Scientist: Our target is the F4B subunit of formate dehydrogenase from Rhizobium, possibly just one domain of it. The binder is a nanobody, and both chains are numbered sequentially from their first residue.
Target sequence: MSGHHHDAEAFLALVEQKRGQDTQRTPIQAAILTALELGIANDSRTFSRLLGISHALVLRELTALTERGDALHIVKRDERTLRTHYEPLAGAHPRTACINI
Starting nanobody: QVQLQESGGGLVQAGGSLRLSCTVSGRISILGAMGWFRQAAGKGREFVAAMTWSSGKTYHTDSVKGRFTISKDSAKNTMYLQMNSLKPEDTAVYYCAHQYLGVTVTDESNYDNWGQGTQVTVSS

A model of the two together, with the target as the first chain:
Amino acid sequence: MSGHHHDAEAFLALVEQKRGQDTQRTPIQAAILTALELGIANDSRTFSRLLGISHALVLRELTALTERGDALHIVKRDERTLRTHYEPLAGAHPRTACINI
Amino acid sequence: QVQLQESGGGLVQAGGSLRLSCTVSGRISILGAMGWFRQAAGKGREFVAAMTWSSGKTYHTDSVKGRFTISKDSAKNTMYLQMNSLKPEDTAVYYCAHQYLGVTVTDESNYDNWGQGTQVTVSS
């Protein structure tokens, strides 16, 4: 694919920016969130294939992210494959204090 | 899963040369980076050299610049450290390391996989 090297550099720059916003995130955790925000992966198996990272390691990093509870939540987990689907937490931009019903 | 195996360590006289190899089992992502770290007896592990895998950009700590050269052979999935003009202070266990995402390659905490280490001893 044309521009493949540039796409990789752009992705890593976003990962580094994400890490600058929260220095306790590992590079893999920041990459999970970056891929989610870009819409290129929202499940553990797709992310694992995209980056060439073992599914077990991805699941470990997802568990750490969900235990913090401030970025994403688990939507569904396949019990046989452990493929885990996740979404951003609602209210990443808090609604104004004057929300009308 | 990435696994790493170093080779090429040994005993050499000051002024001599050695070439370390790190053979990688598993796939190295175009996003990844590989590095060399070393640990002298009684000291912490320190950065020596690294390269980003796809672009081939290289990084060297100041004390080894001009003496050590990091390189790769992508077909063999192998990284090398050519060490010239060796000094007794280069004596250490040398580790190769891999990170899935090539961010801040000088920071050992960013590396996900480590080899077992190979001893380099430089005698006067």
């Amino acid at each position: 694919m044309s521009g493949h090297h540039h796409d990789a550099e752009a992705f890593l720059a976003l990962v580094e920016q994400k890490r600058g916003q929260d220095t306790q995130r590992t590079p893999i955790q920041a990459a999970i969130l970056t891929a989610l925000e870009l819409g290129i992966a929202n499940d553990s198996r797709t992310f694992s294939r995209l980056l060439g990272i073992s599914h077990a390691l991805v699941l470990r990093e997802l568990t750490a992210l969900t235990e913090r509870g401030d970025a994403l939540h688990i939507v569904k987990r396949d019990e046989r494959t452990l493929r885990t689907h996740y979404e951003p937490l609602a209210g990443a931009h808090p609604r104004t204090a004057c929300i009308n019903i | 899963q990435v696994q790493l195996q170093e080779s090429g360590g040994g005993l050499v006289q000051a002024g001599g040369s050695l070439r370390l190899s790190c053979t990688v089992s598993g796939r190295i992502s175009i996003l990844g980076a590989m590095g060399w770290f070393r640990q002298a007896a009684g000291k912490g592990r320190e950065f020596v050299a690294a390269m980003t895998w796809s672009s081939g950009k290289t990084y060297h700590t100041d004390s080894v610049k001009g003496r050590f050269t990091i390189s790769k052979d992508s077909a063999k999935n192998t990284m090398y450290l050519q060490m010239n003009s060796l000094k007794p202070e280069d004596t250490a266990v040398y580790y190769c390391a891999h990170q899935y995402l090539g961010v801040t390659v000088t920071d050992e905490s960013n590396y996900d996989n480590w080899g077992q280490g190979t001893q380099v001893t430089v005698s006067s």
Where does the nanobody sit?

Colleague: On a largely helical, mostly greasy surface. The nanobody's Leu31, in CDR1, lies against target Ala8, Phe11, Leu12 and Leu51, while Ile30 and Ser55 (CDR2) touch His4 and His5. CDR3 does the rest: Tyr100 covers Ile53 and Leu57, Leu101 nestles among Leu12, Pro27, Ile28 and Ala31, and Val103 rests on Glu16 and Pro27. Thr104 and Asn110 hydrogen-bond to Glu16 and Arg19. All structures and outcomes we discuss are computed predictions; none has been measured.

Scientist: Start with V103A, then, in the middle of CDR3.

Colleague: That swap is expected to reduce affinity greatly, so the parent stays. Val103 touches target Glu16 and Pro27, and the model finds no reliable placement for the alanine version. Probably the smaller side chain gives up too much nonpolar surface.

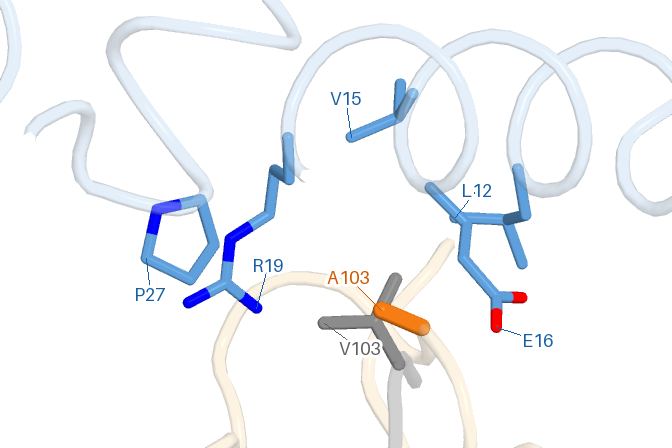
Close-up of V103A, with the old side chain gray, the new one orange and target Leu12, Val15, Glu16, Arg19 and Pro27 blue. The close-ups each come from a single predicted structure, whose polar contacts are dashed; the text follows the consensus of the predictions, so the two can differ.

Scientist: What if the same position takes a long, charged side chain, V103R, alongside I30L in CDR1?

Colleague: A large predicted loss of affinity; the parent is unchanged. Ile30's contact with target His4 and Val103's with Glu16 and Pro27 are no longer reliably modelled. Arginine's charge may suit the greasy part of this spot poorly, but the two swaps can't be separated.

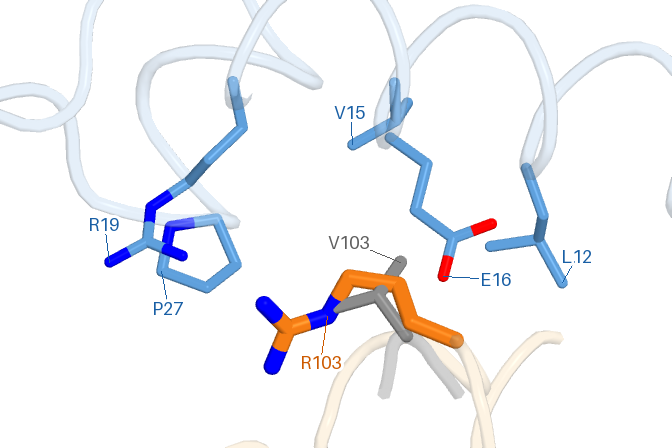
Close-up of V103R beside target Leu12, Val15, Glu16, Arg19 and Pro27.

Scientist: And V103H, paired with S29M? Ser29 is in CDR1, just grazing target Leu51.

Colleague: This pair, too, is expected to reduce affinity by a wide margin, and is dropped. Neither new side chain gets a trustworthy position. Histidine is more polar than valine, a plausible handicap against Pro27, though methionine may share the blame.

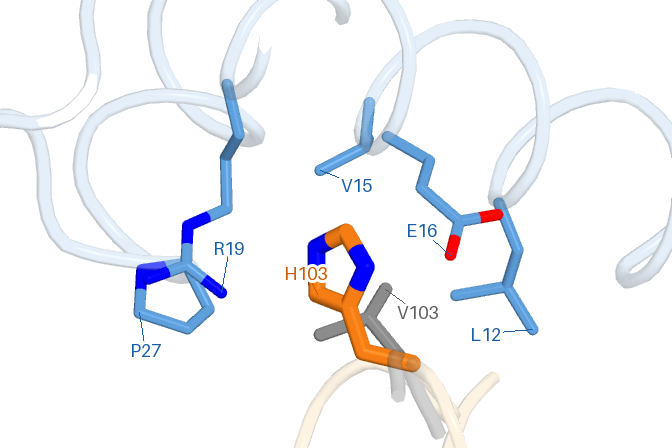
Close-up of V103H beside target Leu12, Val15, Glu16, Arg19 and Pro27.

Scientist: Next door is Gly102, which only brushes target Leu12. What does G102M do?

Colleague: It is expected to reduce affinity, plainly but less drastically. The parent stands. Leu12 is greasy, so methionine looks chemically compatible, yet the model can't place it with confidence. Perhaps there is little room for a side chain here.

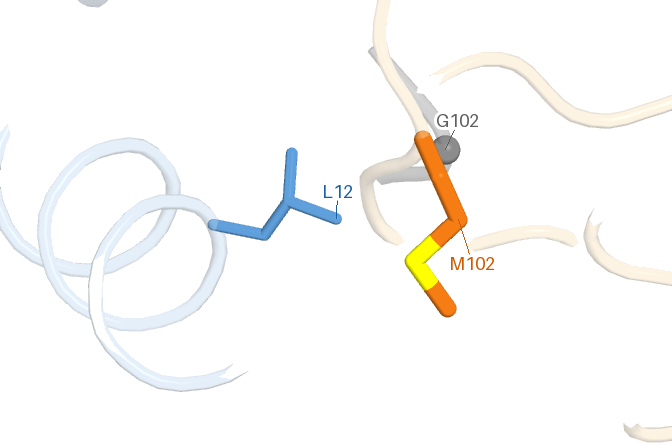
Close-up of G102M beside target Leu12.

Scientist: Now three swaps together: L31S in CDR1, with S54R and S55Y in CDR2.

Colleague: Affinity is expected to fall steeply, and the parent remains. Leu31 covers four greasy target residues, Ala8, Phe11, Leu12 and Leu51, and a small polar serine can't replace that surface. That is a likely contributor, but Ser54 and Ser55, both near His5, changed too, and no dependable interface emerges.

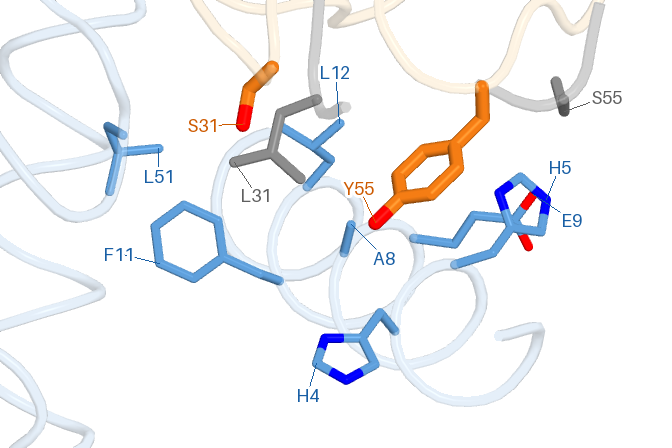
Close-up of L31S and S55Y beside target His4, His5, Ala8, Glu9, Phe11, Leu12 and Leu51.

Scientist: Consider S29T with two CDR3 swaps, T104I and N110D.

Colleague: The trio is expected to reduce affinity, by a plain rather than a large step, so it isn't kept. Thr104 hydrogen-bonds to target Glu16, which isoleucine's side chain cannot do. Asn110 bonds to Arg19 and touches Pro27; aspartate could in principle attract Arg19, but the model shows no reliable contact. Which swap hurts is unresolved.

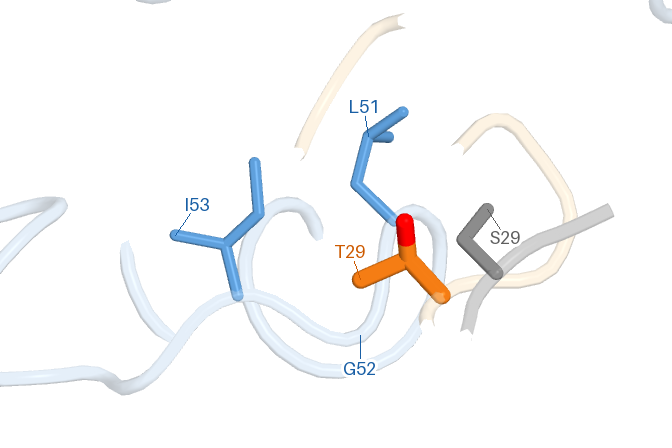
Close-up of S29T beside target Leu51, Gly52 and Ile53.

Scientist: How about L31D, S55D and L101W, one swap in each CDR?

Colleague: Together they are expected to reduce affinity greatly; the parent holds. The likeliest problem is aspartate at 31, a charge facing the greasy surface that Leu31 covers. Tryptophan at 101 is greasy but much bulkier than leucine, and its share of the loss can't be isolated.

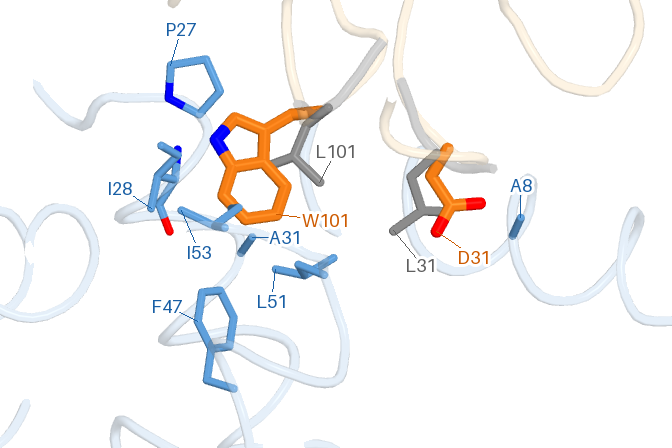
Close-up of L31D and L101W, laid onto the parent's pose, beside target Ala8, Pro27, Ile28, Ala31, Phe47, Leu51 and Ile53.

Scientist: Then both leucines at once: L31G and L101E.

Colleague: Another steep drop in expected affinity, and no change of parent. Glycine strips away Leu31's side chain, while glutamate puts a charge where Leu101 meets target Leu12, Pro27, Ile28 and Ala31. Losing nonpolar contact at both places is a reasonable explanation, without saying which matters more.

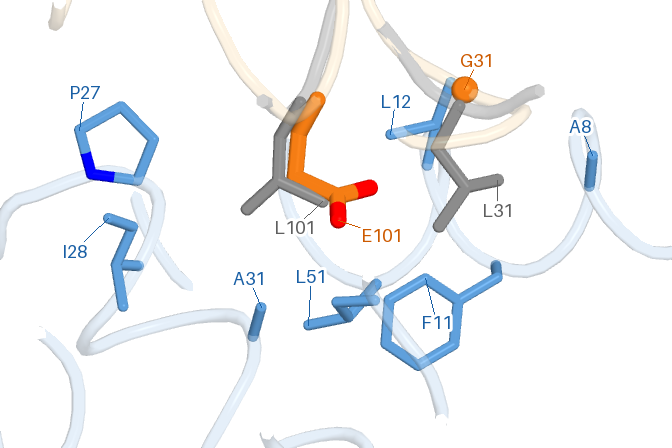
Close-up of L31G and L101E, laid onto the parent's pose, beside target Ala8, Phe11, Leu12, Pro27, Ile28, Ala31 and Leu51.

Scientist: Here are two positions that do little in the parent: T52R in CDR2, where threonine has no steady contact, and D112Y in CDR3, where aspartate just grazes target Ile28.

Colleague: This design is expected to enhance affinity greatly, and becomes the parent. Arg52 forms salt bridges with target Glu9 and Glu16 and lies along Leu12. Tyr112 covers Ile28 and Leu57 and hydrogen-bonds to Glu61. Ser55 gains a hydrogen bond to Glu9, and Val103 reaches Leu12, while Thr104 and Asn110 lose their hydrogen bonds. Opposite charges at 52 and an aromatic ring at 112 fit the gain, but the pair shares the credit.

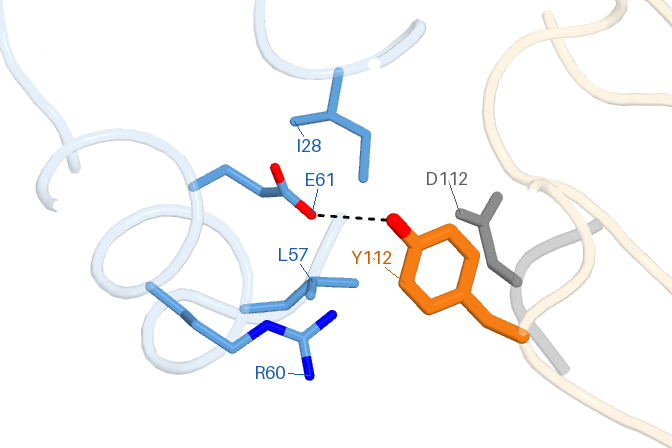
Close-up of D112Y beside target Ile28, Leu57, Arg60 and Glu61.

Scientist: Keep Arg52 and put aspartate back at 112, so Y112D alone.

Colleague: Affinity is expected to drop a long way, so Tyr112 stays. This swap isolates the tyrosine's value when Arg52 is present. Asp112 has no steady target contact, and its negative charge is unlikely to be welcome near Glu61. Asn110 recovers its bond to Arg19, but Ser55 loses Glu9 and Val103 loses Leu12.

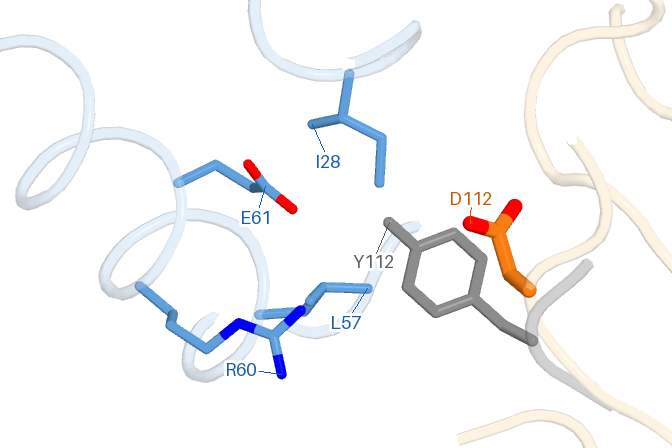
Close-up of Y112D beside target Ile28, Leu57, Arg60 and Glu61.

Scientist: Val103 now touches target Leu12, Val15, Glu16 and Pro27. Does V103Y add to that?

Colleague: No, it is expected to reduce affinity greatly, and the parent is retained. Tyrosine has more surface, but no settled pose appears. With alanine also failing alone, a medium-sized greasy side chain seems to suit this spot, tyrosine probably being too large.

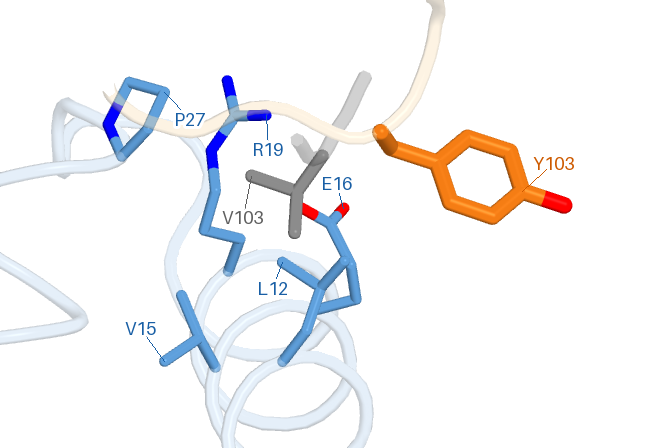
Close-up of V103Y beside target Leu12, Val15, Glu16, Arg19 and Pro27.

Scientist: Try Y100V with G102L. Tyr100 sits over target Ile53 and Leu57.

Colleague: The expected result is a large loss of affinity; neither swap is kept. Valine is greasy but lacks the tyrosine's ring and reach, which may cost contact with Ile53 and Leu57. Leucine at 102 could be harmful as well, and the model gives no firm placement for either.

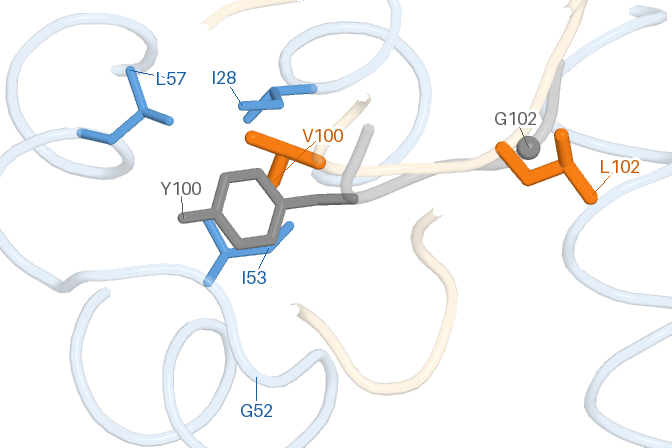
Close-up of Y100V and G102L beside target Ile28, Gly52, Ile53 and Leu57.

Scientist: What about S29Y and R52I? In this parent, Ser29's side chain hydrogen-bonds to the backbone of target Leu51.

Colleague: Expect a much weaker binder, and the same parent. Tyr29 swaps that bond for contact with Gly52. Ile52 has no steady contact, and being uncharged it can't replace the salt bridges to Glu9 and Glu16. Ser55 also loses Glu9. The lost charge pairing is a good suspect, though S29Y clouds the verdict.

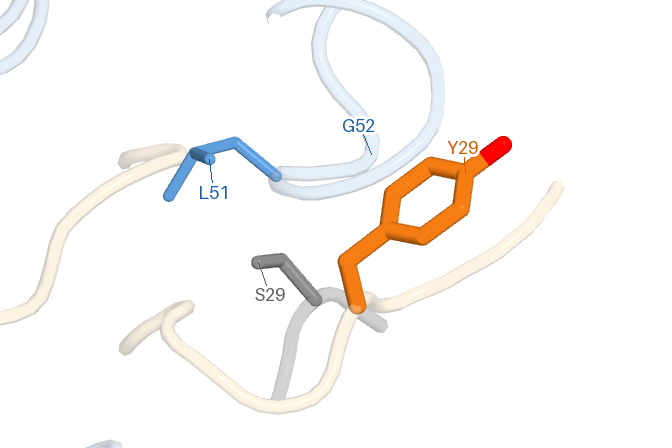
Close-up of S29Y beside target Leu51 and Gly52.

Scientist: A subtle swap with a bolder one: L31I and Y112R.

Colleague: Jointly, they are expected to reduce affinity greatly, so the parent stays. Ile31 keeps all four of Leu31's contacts. Arg112 holds Leu57 and gains a salt bridge to target Glu61, but loses Ile28 and comes close to Arg60, which is also positive. That repulsion may outweigh the new attraction, though the isoleucine isn't cleared.

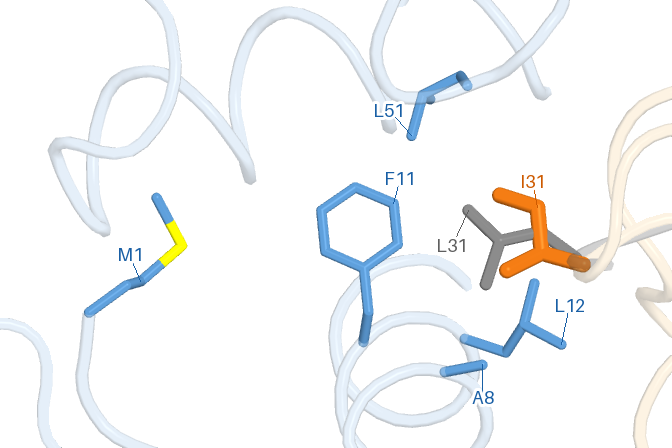
Close-up of L31I beside target Met1, Ala8, Phe11, Leu12 and Leu51.

Scientist: Back to CDR2 for S54G, where Ser54 hydrogen-bonds to target His5.

Colleague: This one is expected to enhance affinity, by a plain step, and is the new parent. The bond to His5 comes from the binder's backbone, so it survives removal of the side chain. Ile30 gains Ala8, but Ser29 loses its bond to Leu51 and Leu101 loses Leu51. Those contacts don't really account for the improvement.

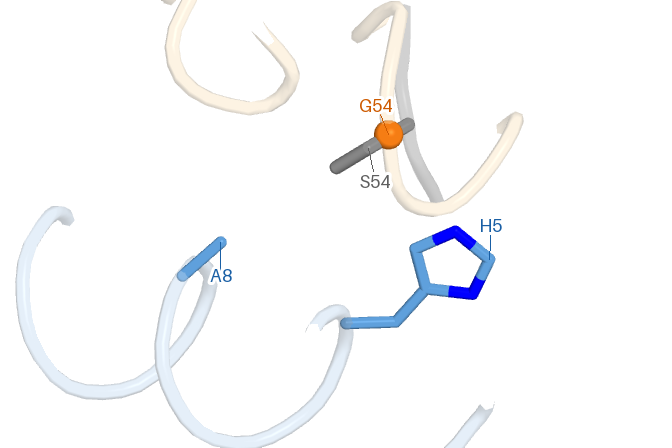
Close-up of S54G beside target His5 and Ala8.

Scientist: Now a greasier set: S29L, Y100F and G102I.

Colleague: Affinity is expected to suffer badly, and the parent is untouched. Phenylalanine keeps the aromatic ring and loses only the hydroxyl, so Y100F looks mild on paper, but its effect can't be read from this trio. No reliable pose shows what went wrong.

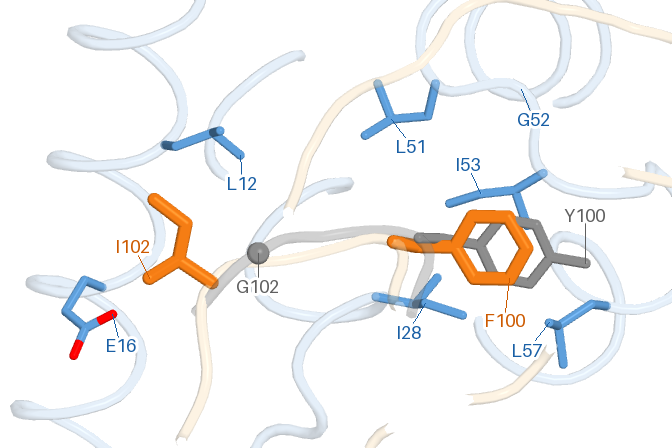
Close-up of Y100F and G102I beside target Leu12, Glu16, Ile28, Leu51, Gly52, Ile53 and Leu57.

Scientist: And a polar set in CDR3: Q99R, Y100N and L101R? Gln99 merely skims target Pro27.

Colleague: It is expected to reduce affinity severely, leaving the parent in place. Tyr100 and Leu101 both serve greasy target residues, and the replacements are polar or charged. That mismatch is the probable cause, shared among the swaps in unknown proportions.

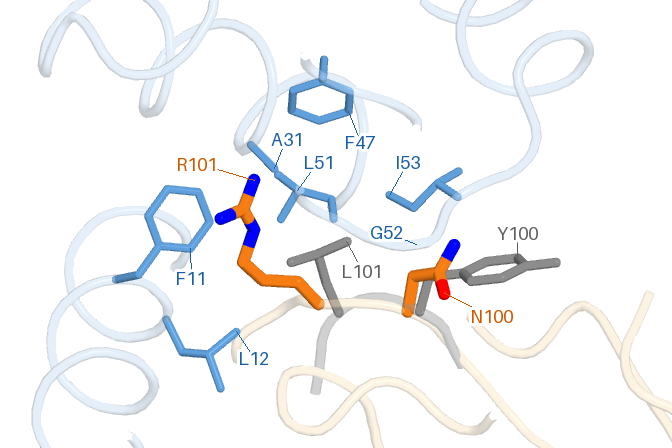
Close-up of Y100N and L101R, laid onto the parent's pose, beside target Phe11, Leu12, Ala31, Phe47, Leu51, Gly52 and Ile53.

Scientist: Next, S55K, Y100S and V103I.

Colleague: Again a large expected loss, and no new parent. Ile103 preserves every contact Val103 makes. Lys55 touches target His5 and Glu9 but drops the hydrogen bond to Glu9, and Ser100 only skims Leu51 and Ile53, leaving Leu57. Tyr112 loses its bond to Glu61 too. Serine's small size at 100 is a likely factor, not a proven one.

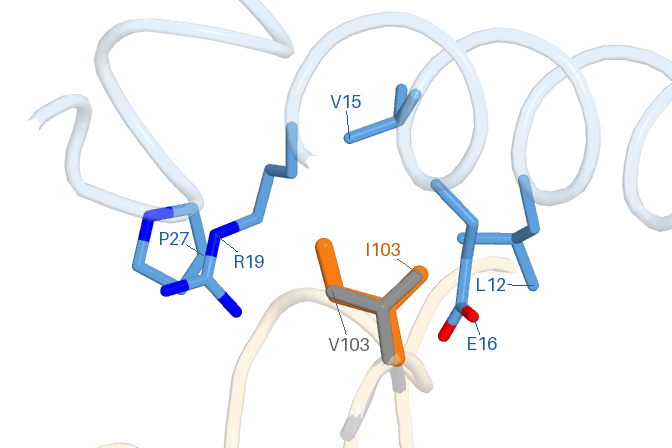
Close-up of V103I beside target Leu12, Val15, Glu16, Arg19 and Pro27.

Scientist: Then I30P and G32N in CDR1 with T104G in CDR3. Ile30 touches target Ala8, Gly32 has no steady contact, and Thr104 now hydrogen-bonds to Arg19.

Colleague: The combination is expected to enhance affinity, again by a plain step, and takes over as parent. Pro30 lightly touches His5 and Ala8, Asn32 still contacts nothing steadily, and Gly104 loses the bond to Arg19. Leu101 gains Phe11 as Leu31 gives up Leu51. The contacts don't explain the gain, nor which swap earns it.

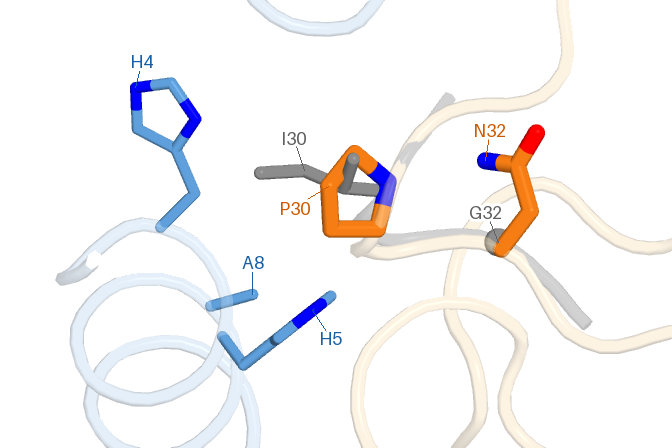
Close-up of I30P and G32N beside target His4, His5 and Ala8.

Scientist: So where does that leave us?

Colleague: With that last parent as the overall best, predicted to bind far more strongly than the start. It carries I30P, G32N, T52R, S54G, T104G and D112Y.
Final design: QVQLQESGGGLVQAGGSLRLSCTVSGRISPLNAMGWFRQAAGKGREFVAAMRWGSGKTYHTDSVKGRFTISKDSAKNTMYLQMNSLKPEDTAVYYCAHQYLGVGVTDESNYYNWGQGTQVTVSS

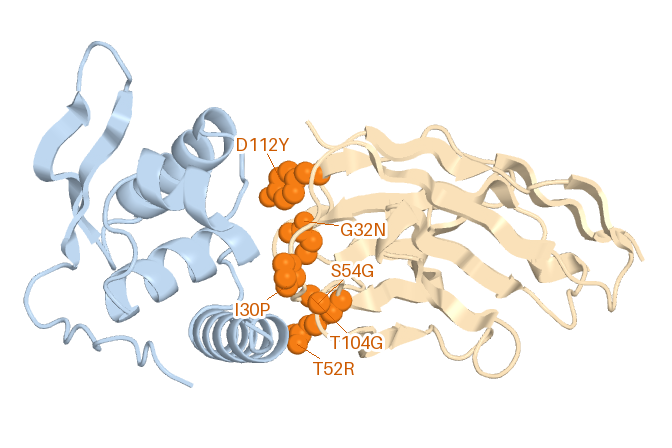
The whole final complex, target pale blue and binder pale orange, with the side chains that differ from the start as orange spheres.

Scientist: What does this target want from a binder?

Colleague: The predictions favor greasy side chains at the core. Leu31 covers target Ala8, Phe11 and Leu12, and Leu101 fills the area from Phe11 to Ala31. Polar, charged or missing side chains there appear only in losing designs, always alongside other swaps. Position 103 favors valine: alanine and tyrosine each fail alone, while isoleucine keeps the contacts but is never tested alone. Tyr100 should probably stay, since all four replacements sit in losing combinations.

Around that core, the predictions favor matching the target's acidic residues. Arg52 pairs with Glu9 and Glu16, though it is never tested alone. Tyr112 has the firmest support: it covers Ile28 and Leu57, bonds to Glu61, and returning it to aspartate alone is costly. Ser55 is best left to hold Glu9.

As for what to avoid, a negative charge at 112 is the clearest case, and a methionine at 102 also hurts by itself. Glycine is favored at 54, where the backbone makes the contact with His5. The hydrogen bond from Thr104 seems dispensable, at least alongside I30P and G32N.